Side-chain changes in a minibinder against NirD

The target is the nitrite reductase small subunit, NirD: MSHPHHPETWTAVCTVRDIVPNTGVCALVDDKQVAVFRIGRGDEVYAIDNFDPNSQAAVLSRGLVGNLGERLVVASPIYKHHFDLRTGECLEAPEQSVSAYAARVYDGKVWIAAGVAVSEAEEELAA

The starting design is a minibinder of 63 residues: MEFNNYSEEQQKVLKEIMKEYFEEDDGKPPELAEKYIKKLKKFKNKEFAEDLKYIIKQLFLKQ

Predicted complex (target, then binder):
Amino acid sequence: MSHPHHPETWTAVCTVRDIVPNTGVCALVDDKQVAVFRIGRGDEVYAIDNFDPNSQAAVLSRGLVGNLGERLVVASPIYKHHFDLRTGECLEAPEQSVSAYAARVYDGKVWIAAGVAVSEAEEELAA
Amino acid sequence: MEFNNYSEEQQKVLKEIMKEYFEEDDGKPPELAEKYIKKLKKFKNKEFAEDLKYIIKQLFLKQ
């Protein structure tokens, strides 16, 4: 049983090299489907919900990664809505935004924090 | 949409895909996928070609 007031709980989901550069994979973290993206060939990673509310399908990990101005985004494979990988914002329909999760690489593994101990300030600082 | 984190060779192909992919929202992707996969044979960097081949398959071969 998790503690009600502990620091963020981190889950190792894969080796960073398991993710093809500029693509995502789907991971199950605390019973949530999380889309985990690797940007470039280094250790830059991001995590958002895998479920696309516009298409009602768990497909965001399969989307096309790219840029809209300074925003790093994934284009959903169904209706091509763009989701900001840092914030989860859906640019075309902000009311259909998803959650973003803290993600980092440590010891060659990708770690995701999707537990109950989250705050907007901590997510912003971890970005 | 730009592709700042991709190689120059990858960006060229991705920009072509974006033009045709958006124009065929409900189109049949298999023949388009093979078209772009053939262009990857000319890549100087084979690893970047294999990475982009995977991306193309994710975009076009799932129905």

The site on NirD combines a strand running from Leu64 to Leu68, a patch from Val20 to Thr23, and the positively charged Arg41, Arg62 and Lys80. The binder lays its N-terminal loop along the strand, reaches Lys80 with its first helix, and meets the patch and Arg41 with its third. The structures and binding effects described here all come from computation, and none has been measured. Each trial alters the baseline, meaning the best design so far, and is judged against it.

What happens with Q58Y, in the binder's third helix, where Gln58 only grazes the target's Arg62? The change is predicted to destabilize the complex strongly, and the starting design remains the baseline. Tyrosine does rest against Arg62, so the contacts alone do not explain the result; a rigid ring may be hard to accommodate here.

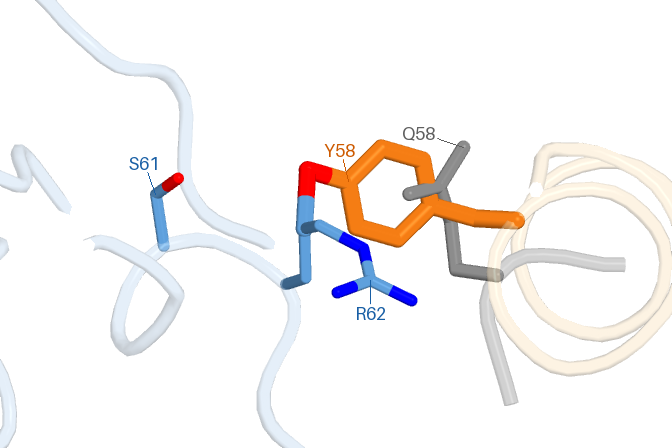
Q58Y is shown with the old side chain in gray, the new one in orange, and the target's Ser61 and Arg62 in blue. The close-ups each come from a single predicted structure, whose polar contacts are dashed; the text counts only contacts that most of the models share.

How does E2N/Y54K fare? The binder's Glu2 makes a backbone-to-backbone hydrogen bond with NirD's Asn67, and Tyr54, in the third helix, lies against NirD's Val20 and Thr23. A large destabilization is predicted, and both changes are dropped. The variant cannot be placed reliably on the target, so its contacts are unknown. Losing the aromatic cover over Val20 could matter, but so could disturbing the loop.

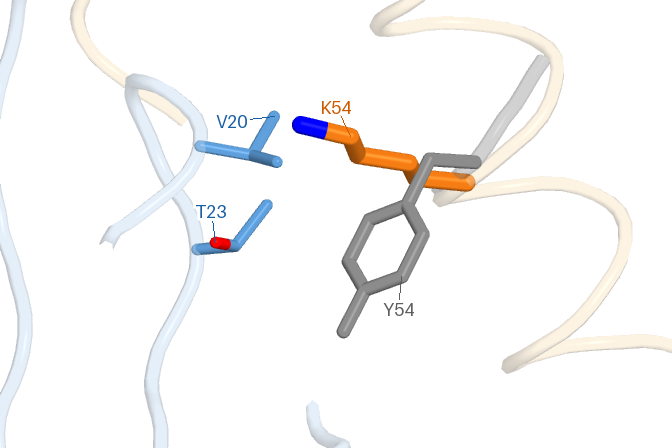
Y54K is laid onto the baseline's pose, beside the target's Val20 and Thr23.

What does D51E do, given that the binder's Asp51 touches NirD's Val20 and Pro21 and forms a salt bridge with its Arg41? Predicted stability is about the same, so aspartate stays. Glutamate keeps these contacts, which suggests that this third-helix position can present a negative charge from either length of side chain.

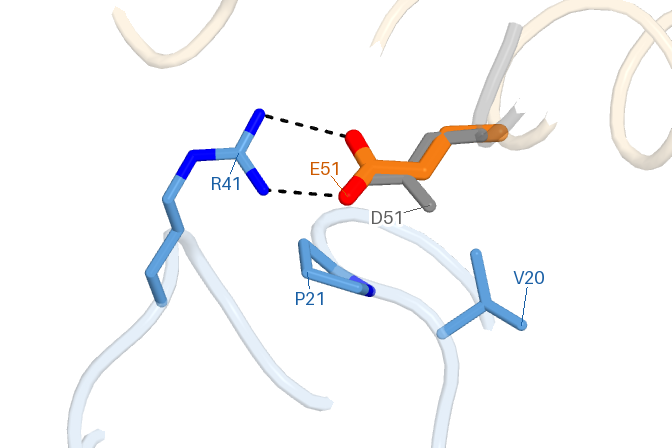
D51E appears with the target's Val20, Pro21 and Arg41.

What comes of N4K/Q58N? The binder's Asn4 leans on the target's Asn67 and bonds to it through its own backbone, while Gln58 just reaches the target's Arg62. The pair is predicted to leave stability essentially unchanged and is not kept. Lysine preserves the Asn67 contacts and adds a hydrogen bond to the backbone of NirD's Gly69, while Asn58 remains marginal. The extra bond brings no evident net gain.

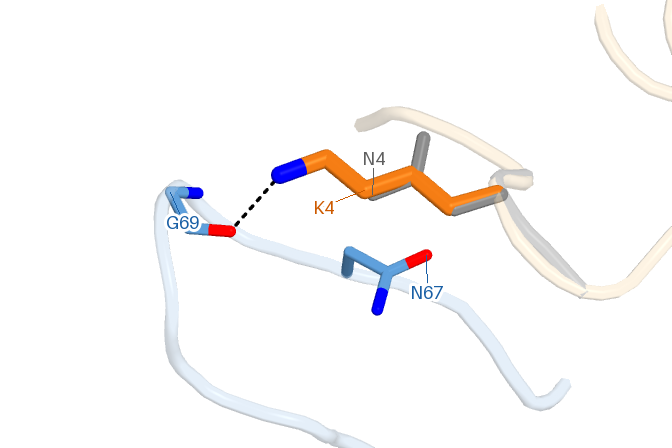
N4K is drawn with the target's Asn67 and Gly69.

What is the effect of E2D, which shortens the loop residue whose backbone pairs with NirD's Asn67? It is predicted to destabilize the complex severely and is set aside. No dependable binding pose emerges. A backbone contact does not explain such sensitivity, although aspartate, like the asparagine tried earlier, may favor a loop shape that pairs poorly with the strand.

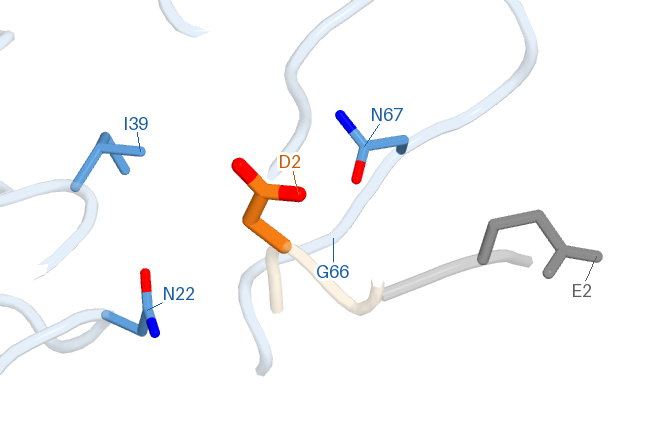
E2D is overlaid on the baseline's pose, near the target's Asn22, Ile39, Gly66 and Asn67.

What about K62G, near the binder's C-terminus, where Lys62 lies against the target's Arg62? This change is predicted to stabilize the complex, and it enters the baseline. Glycine hardly contacts the arginine, but the binder's Gln58 now settles against that residue and hydrogen bonds to its backbone. The likely reason is relief of repulsion between two positive charges, perhaps helped by the space glycine leaves.

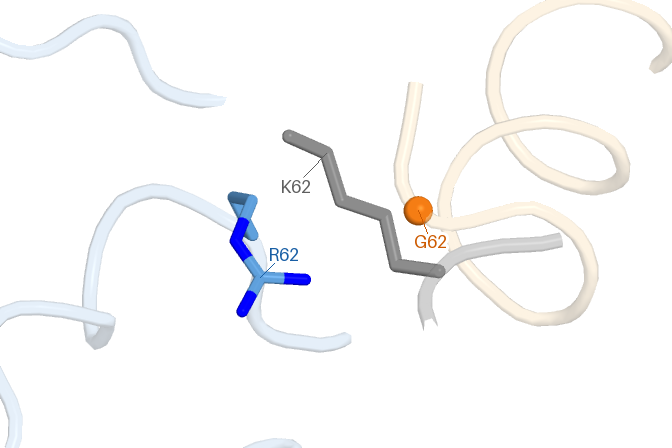
K62G is shown beside the target's Arg62.

How does the complex respond to D51M, which replaces the acid that meets NirD's Val20, Pro21 and Arg41? The prediction is a large destabilization, so Asp51 is retained. Methionine still touches Val20 and Pro21 but cannot form the salt bridge, and contacts shift in the binder's N-terminal loop. Nonpolar contact seems a poor substitute for a charge that complements Arg41.

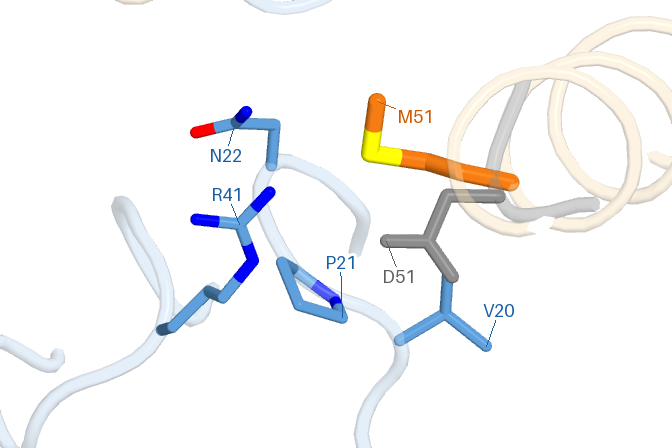
D51M appears among the target's Val20, Pro21, Asn22 and Arg41.

What follows from F22Y/D51I? In the binder's first helix, Phe22 rests on NirD's Lys80; in its third, Asp51 pairs with NirD's Arg41. Together the changes are predicted to destabilize the complex, and neither is carried forward. Tyrosine keeps Lys80 and also reaches the target's Ala75, while isoleucine contacts the target's Val20 and Pro21 without a salt bridge. The missing acid is the likelier cause in light of D51M, though this trial does not isolate it.

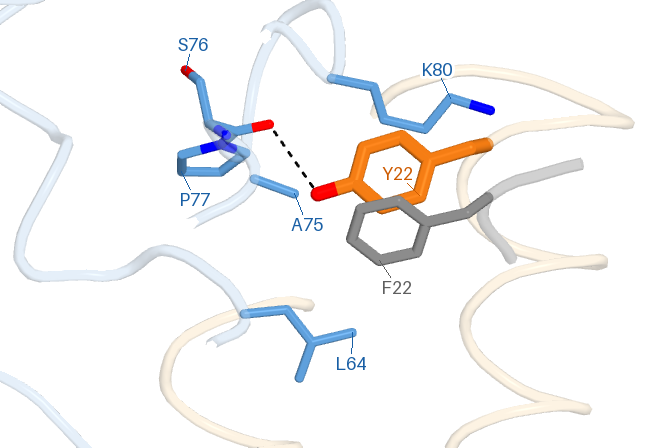
F22Y is drawn with the target's Leu64, Ala75, Ser76, Pro77 and Lys80.

Does I55L alter anything where the binder's Ile55 sits against NirD's Thr23? The predicted effect is neutral, and isoleucine stays. Leucine holds on to Thr23 and also touches the target's Leu64, so either branched nonpolar shape appears to suit this part of the third helix.

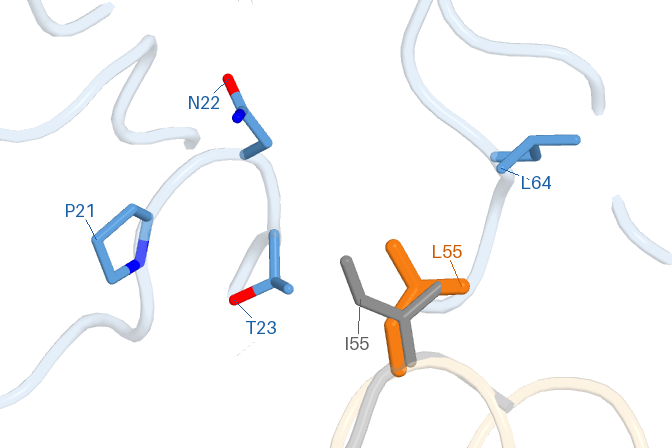
I55L is shown with the target's Pro21, Asn22, Thr23 and Leu64.

What does N4L do, now that the baseline's Asn4 hydrogen bonds to the target's Asn67 through both backbone and side chain? It is predicted to destabilize the complex and is discarded. Leucine keeps the backbone bond and the packing but loses the side-chain bond. Nearby, the binder's Asn5 lets go of NirD's Asn22 and Ile39, and Tyr6 trades its bond to NirD's Val65 backbone for one to Asn22. A nonpolar residue here may unsettle the way the loop lies.

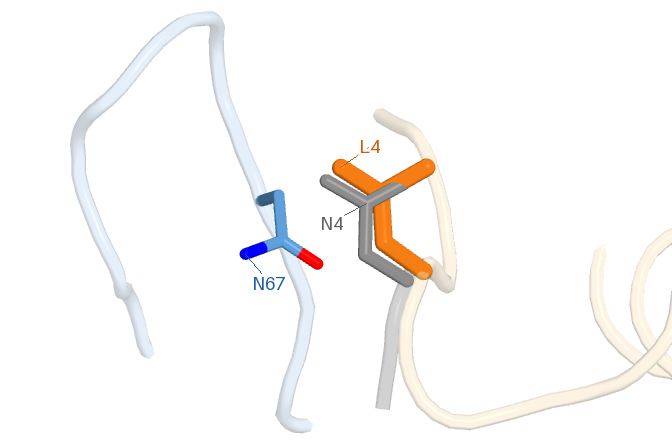
N4L appears next to the target's Asn67.

How does D26G/F48D turn out? The binder's Asp26 is in a loop with no lasting target contact, and Phe48, in the third helix, lies against NirD's Arg41. The pair is predicted to stabilize the complex, and both changes join the baseline. Asp48 forms a salt bridge with Arg41, alongside those of Glu47 and Asp51. Gly26 stays off the target, but its neighbor Asp25 gains a salt bridge with NirD's Lys80. Better charge pairing at either spot could be responsible, so neither change can take sole credit.

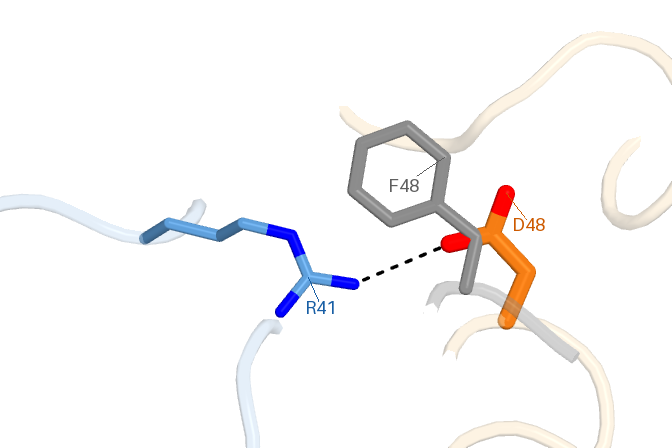
F48D is drawn with the target's Arg41.

What happens with M1I/Y54F? The binder's Met1 spreads over NirD's Leu64, Val65, Gly66, Leu68, Val73 and Ala75, while Tyr54 covers NirD's Val20 and Thr23. The changes are predicted to destabilize the complex, leaving the baseline as it is. Isoleucine reaches only Gly66 and Val73, whereas phenylalanine keeps the tyrosine's contacts. Long, flexible methionine probably fits this nonpolar surface better, though a role for the tyrosine hydroxyl cannot be excluded.

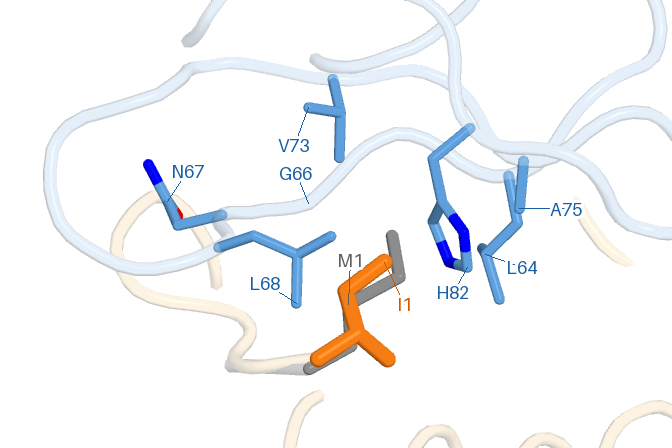
M1I is shown amid target residues including Leu64, Gly66, Leu68, Val73 and Ala75.

And N5E, at a loop residue that touches the target's Ile39 and bonds through its backbone to the target's Asn22? Little difference in stability is predicted, so Asn5 remains. Glutamate makes the same contacts, which suggests that they do not depend on the asparagine amide.

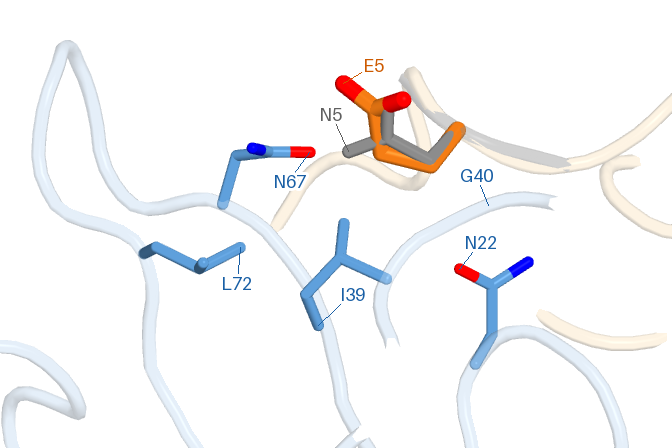
N5E appears with the target's Asn22, Ile39, Gly40, Asn67 and Leu72.

What results from N5H/L61F? The binder's Asn5 meets NirD's Asn22 and Ile39, and Leu61, late in the third helix, brushes NirD's Arg62. This combination is predicted to destabilize the complex and is not adopted. Histidine preserves the loop contacts, but Phe61 finds no steady partner. The binder's Gln58 and Leu59 lose their backbone bonds to Arg62, and Gln58 also loses a bond to NirD's Gly24. That points tentatively to a disturbed helix end.

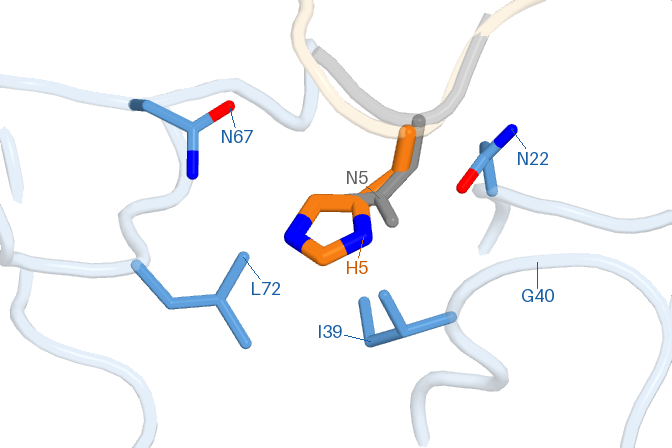
N5H is drawn near the target's Asn22, Ile39, Gly40, Asn67 and Leu72.

What about N5Y/G62N, which replaces the binder's Asn5, beside NirD's Asn22 and Ile39, and its Gly62, at the fringe of NirD's Arg62? Destabilization is predicted, and the baseline holds. Tyrosine adds contact with the target's Leu72, and Asn62 lies against Arg62 with a backbone hydrogen bond. However, hydrogen bonds from the binder's Asn4, Gln58 and Leu59 to the target's Asn67, Gly24 and Arg62, respectively, are lost. These losses may outweigh the gains, and either change could contribute.

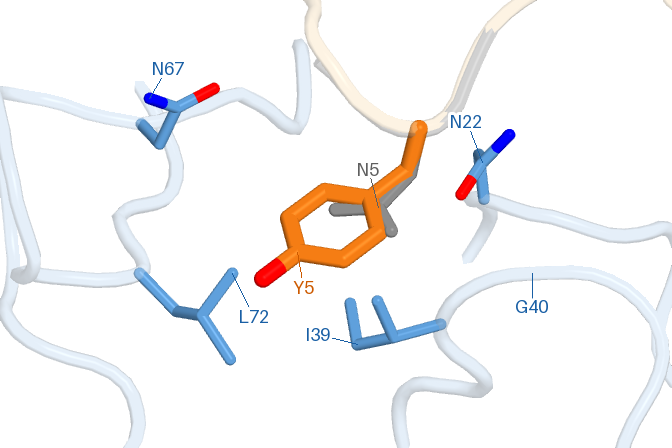
N5Y is shown alongside the target's Asn22, Ile39, Gly40, Asn67 and Leu72.

How does M18Y fare in the first helix, where the baseline's Met18 makes only faint contact with the target's His82? It is predicted to stabilize the complex and becomes part of the baseline. Tyrosine hydrogen bonds to His82, although the binder's Met1 gives up contact with NirD's Val65 and Ala75. The ring probably holds its hydroxyl within reach of the histidine, turning a glancing contact into a specific polar one.

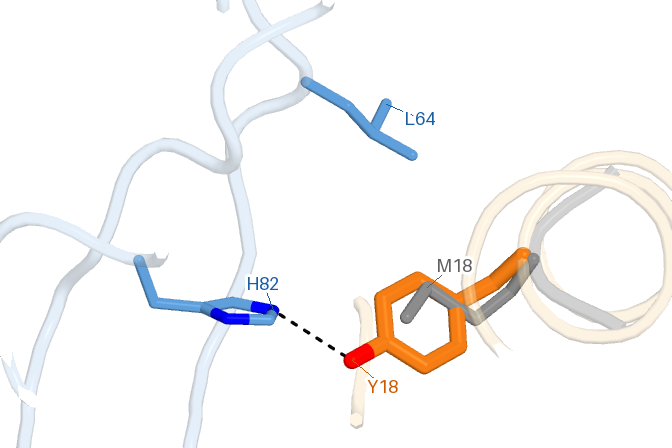
M18Y appears with the target's Leu64 and His82.

What does E2K/N4E do? Both binder residues engage NirD's Asn67, Glu2 backbone to backbone and Asn4 through hydrogen bonds and packing. The complex is predicted to be about as stable as before, and the pair is left out. Lys2 keeps the backbone bond, so a negative charge seems unnecessary there. Glu4 all but loses Asn67, and the contacts do not explain why this carries no clear cost.

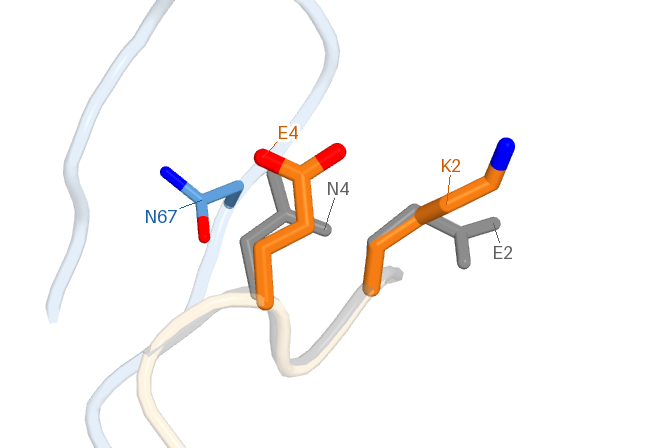
E2K/N4E is drawn with the target's Asn67.

What is the effect of Y21S? In the binder's first helix, Tyr21 hydrogen bonds to the backbone of NirD's Pro77 and lies along NirD's Lys80, to which its own backbone bonds. The change is predicted to destabilize the complex, so tyrosine stays. Serine makes no lasting target contact, presumably because it is too short to span the gap. A new bond from the binder's Lys28 to the Pro77 backbone apparently does not compensate.

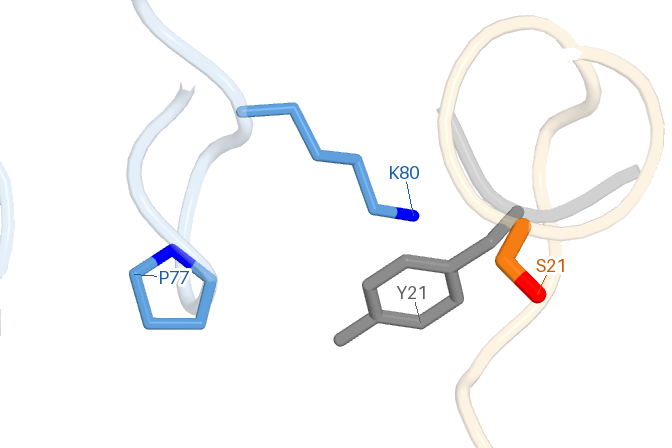
Y21S is shown beside the target's Pro77 and Lys80.

What comes of F60V, at a third-helix residue that only skims the target's Arg62? It is predicted to destabilize the complex and is not kept. Valine has no steady contact with NirD, and the binder's Tyr21, Gln58 and Leu59 lose hydrogen bonds to the target's Lys80, Gly24 and Arg62, respectively. The large ring may help position the binder residues that do make contact.

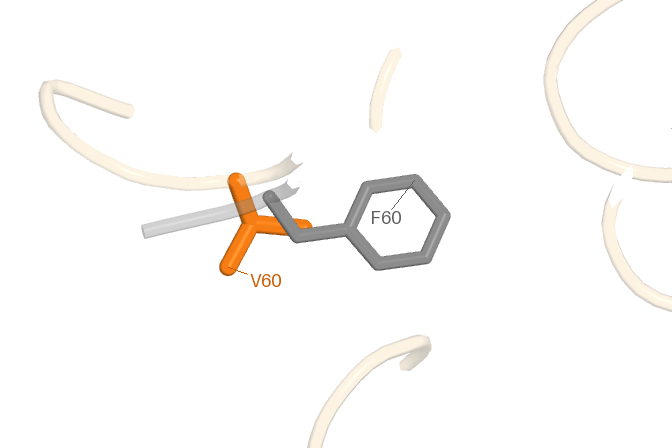
F60V is shown with no target residue near enough to be drawn.

The best design overall carries M18Y/D26G/F48D/K62G and is predicted, with a confidently modelled interface, to form a far more stable complex than the starting design: MEFNNYSEEQQKVLKEIYKEYFEEDGGKPPELAEKYIKKLKKFKNKEDAEDLKYIIKQLFLGQ

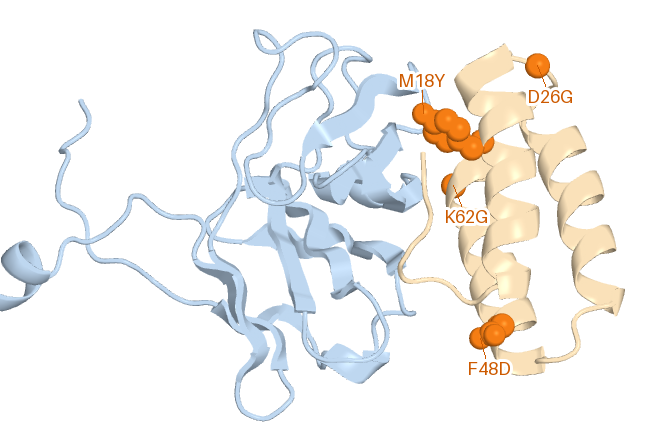
The whole final complex has the target in pale blue and the binder in pale orange, with orange spheres marking the side chains that differ from the start.

What, then, does NirD want from a binder? The predictions favor charges that complement its basic residues. The binder's Glu47, Asp48 and Asp51 gather around the target's Arg41, with the clearest evidence at position 51, where either acid serves. Asp25, next to Gly26, pairs with the target's Lys80, and glycine is preferred to lysine at binder position 62, beside the target's Arg62.

They also favor tyrosines at binder positions 18 and 21, long enough to hydrogen bond to NirD's His82 and the backbone of its Pro77. Along the target's strand, the preferred loop has a flexible nonpolar Met1, backbone bonds to NirD's Asn67 and a polar residue at position 4; its Phe3 and Tyr6 add contacts but are untested. In the third helix, aromatic Tyr54 and a branched nonpolar residue at 55 cover the target's Val20 and Thr23 patch.

The predictions argue against a nonpolar residue at binder position 51, aspartate at 2, leucine at 4, tyrosine at 58, and shrinking Tyr21 or Phe60. They also counsel care at the end of the third helix, since several variants predicted to destabilize the complex lose the hydrogen bonds that Gln58 and Leu59 make there.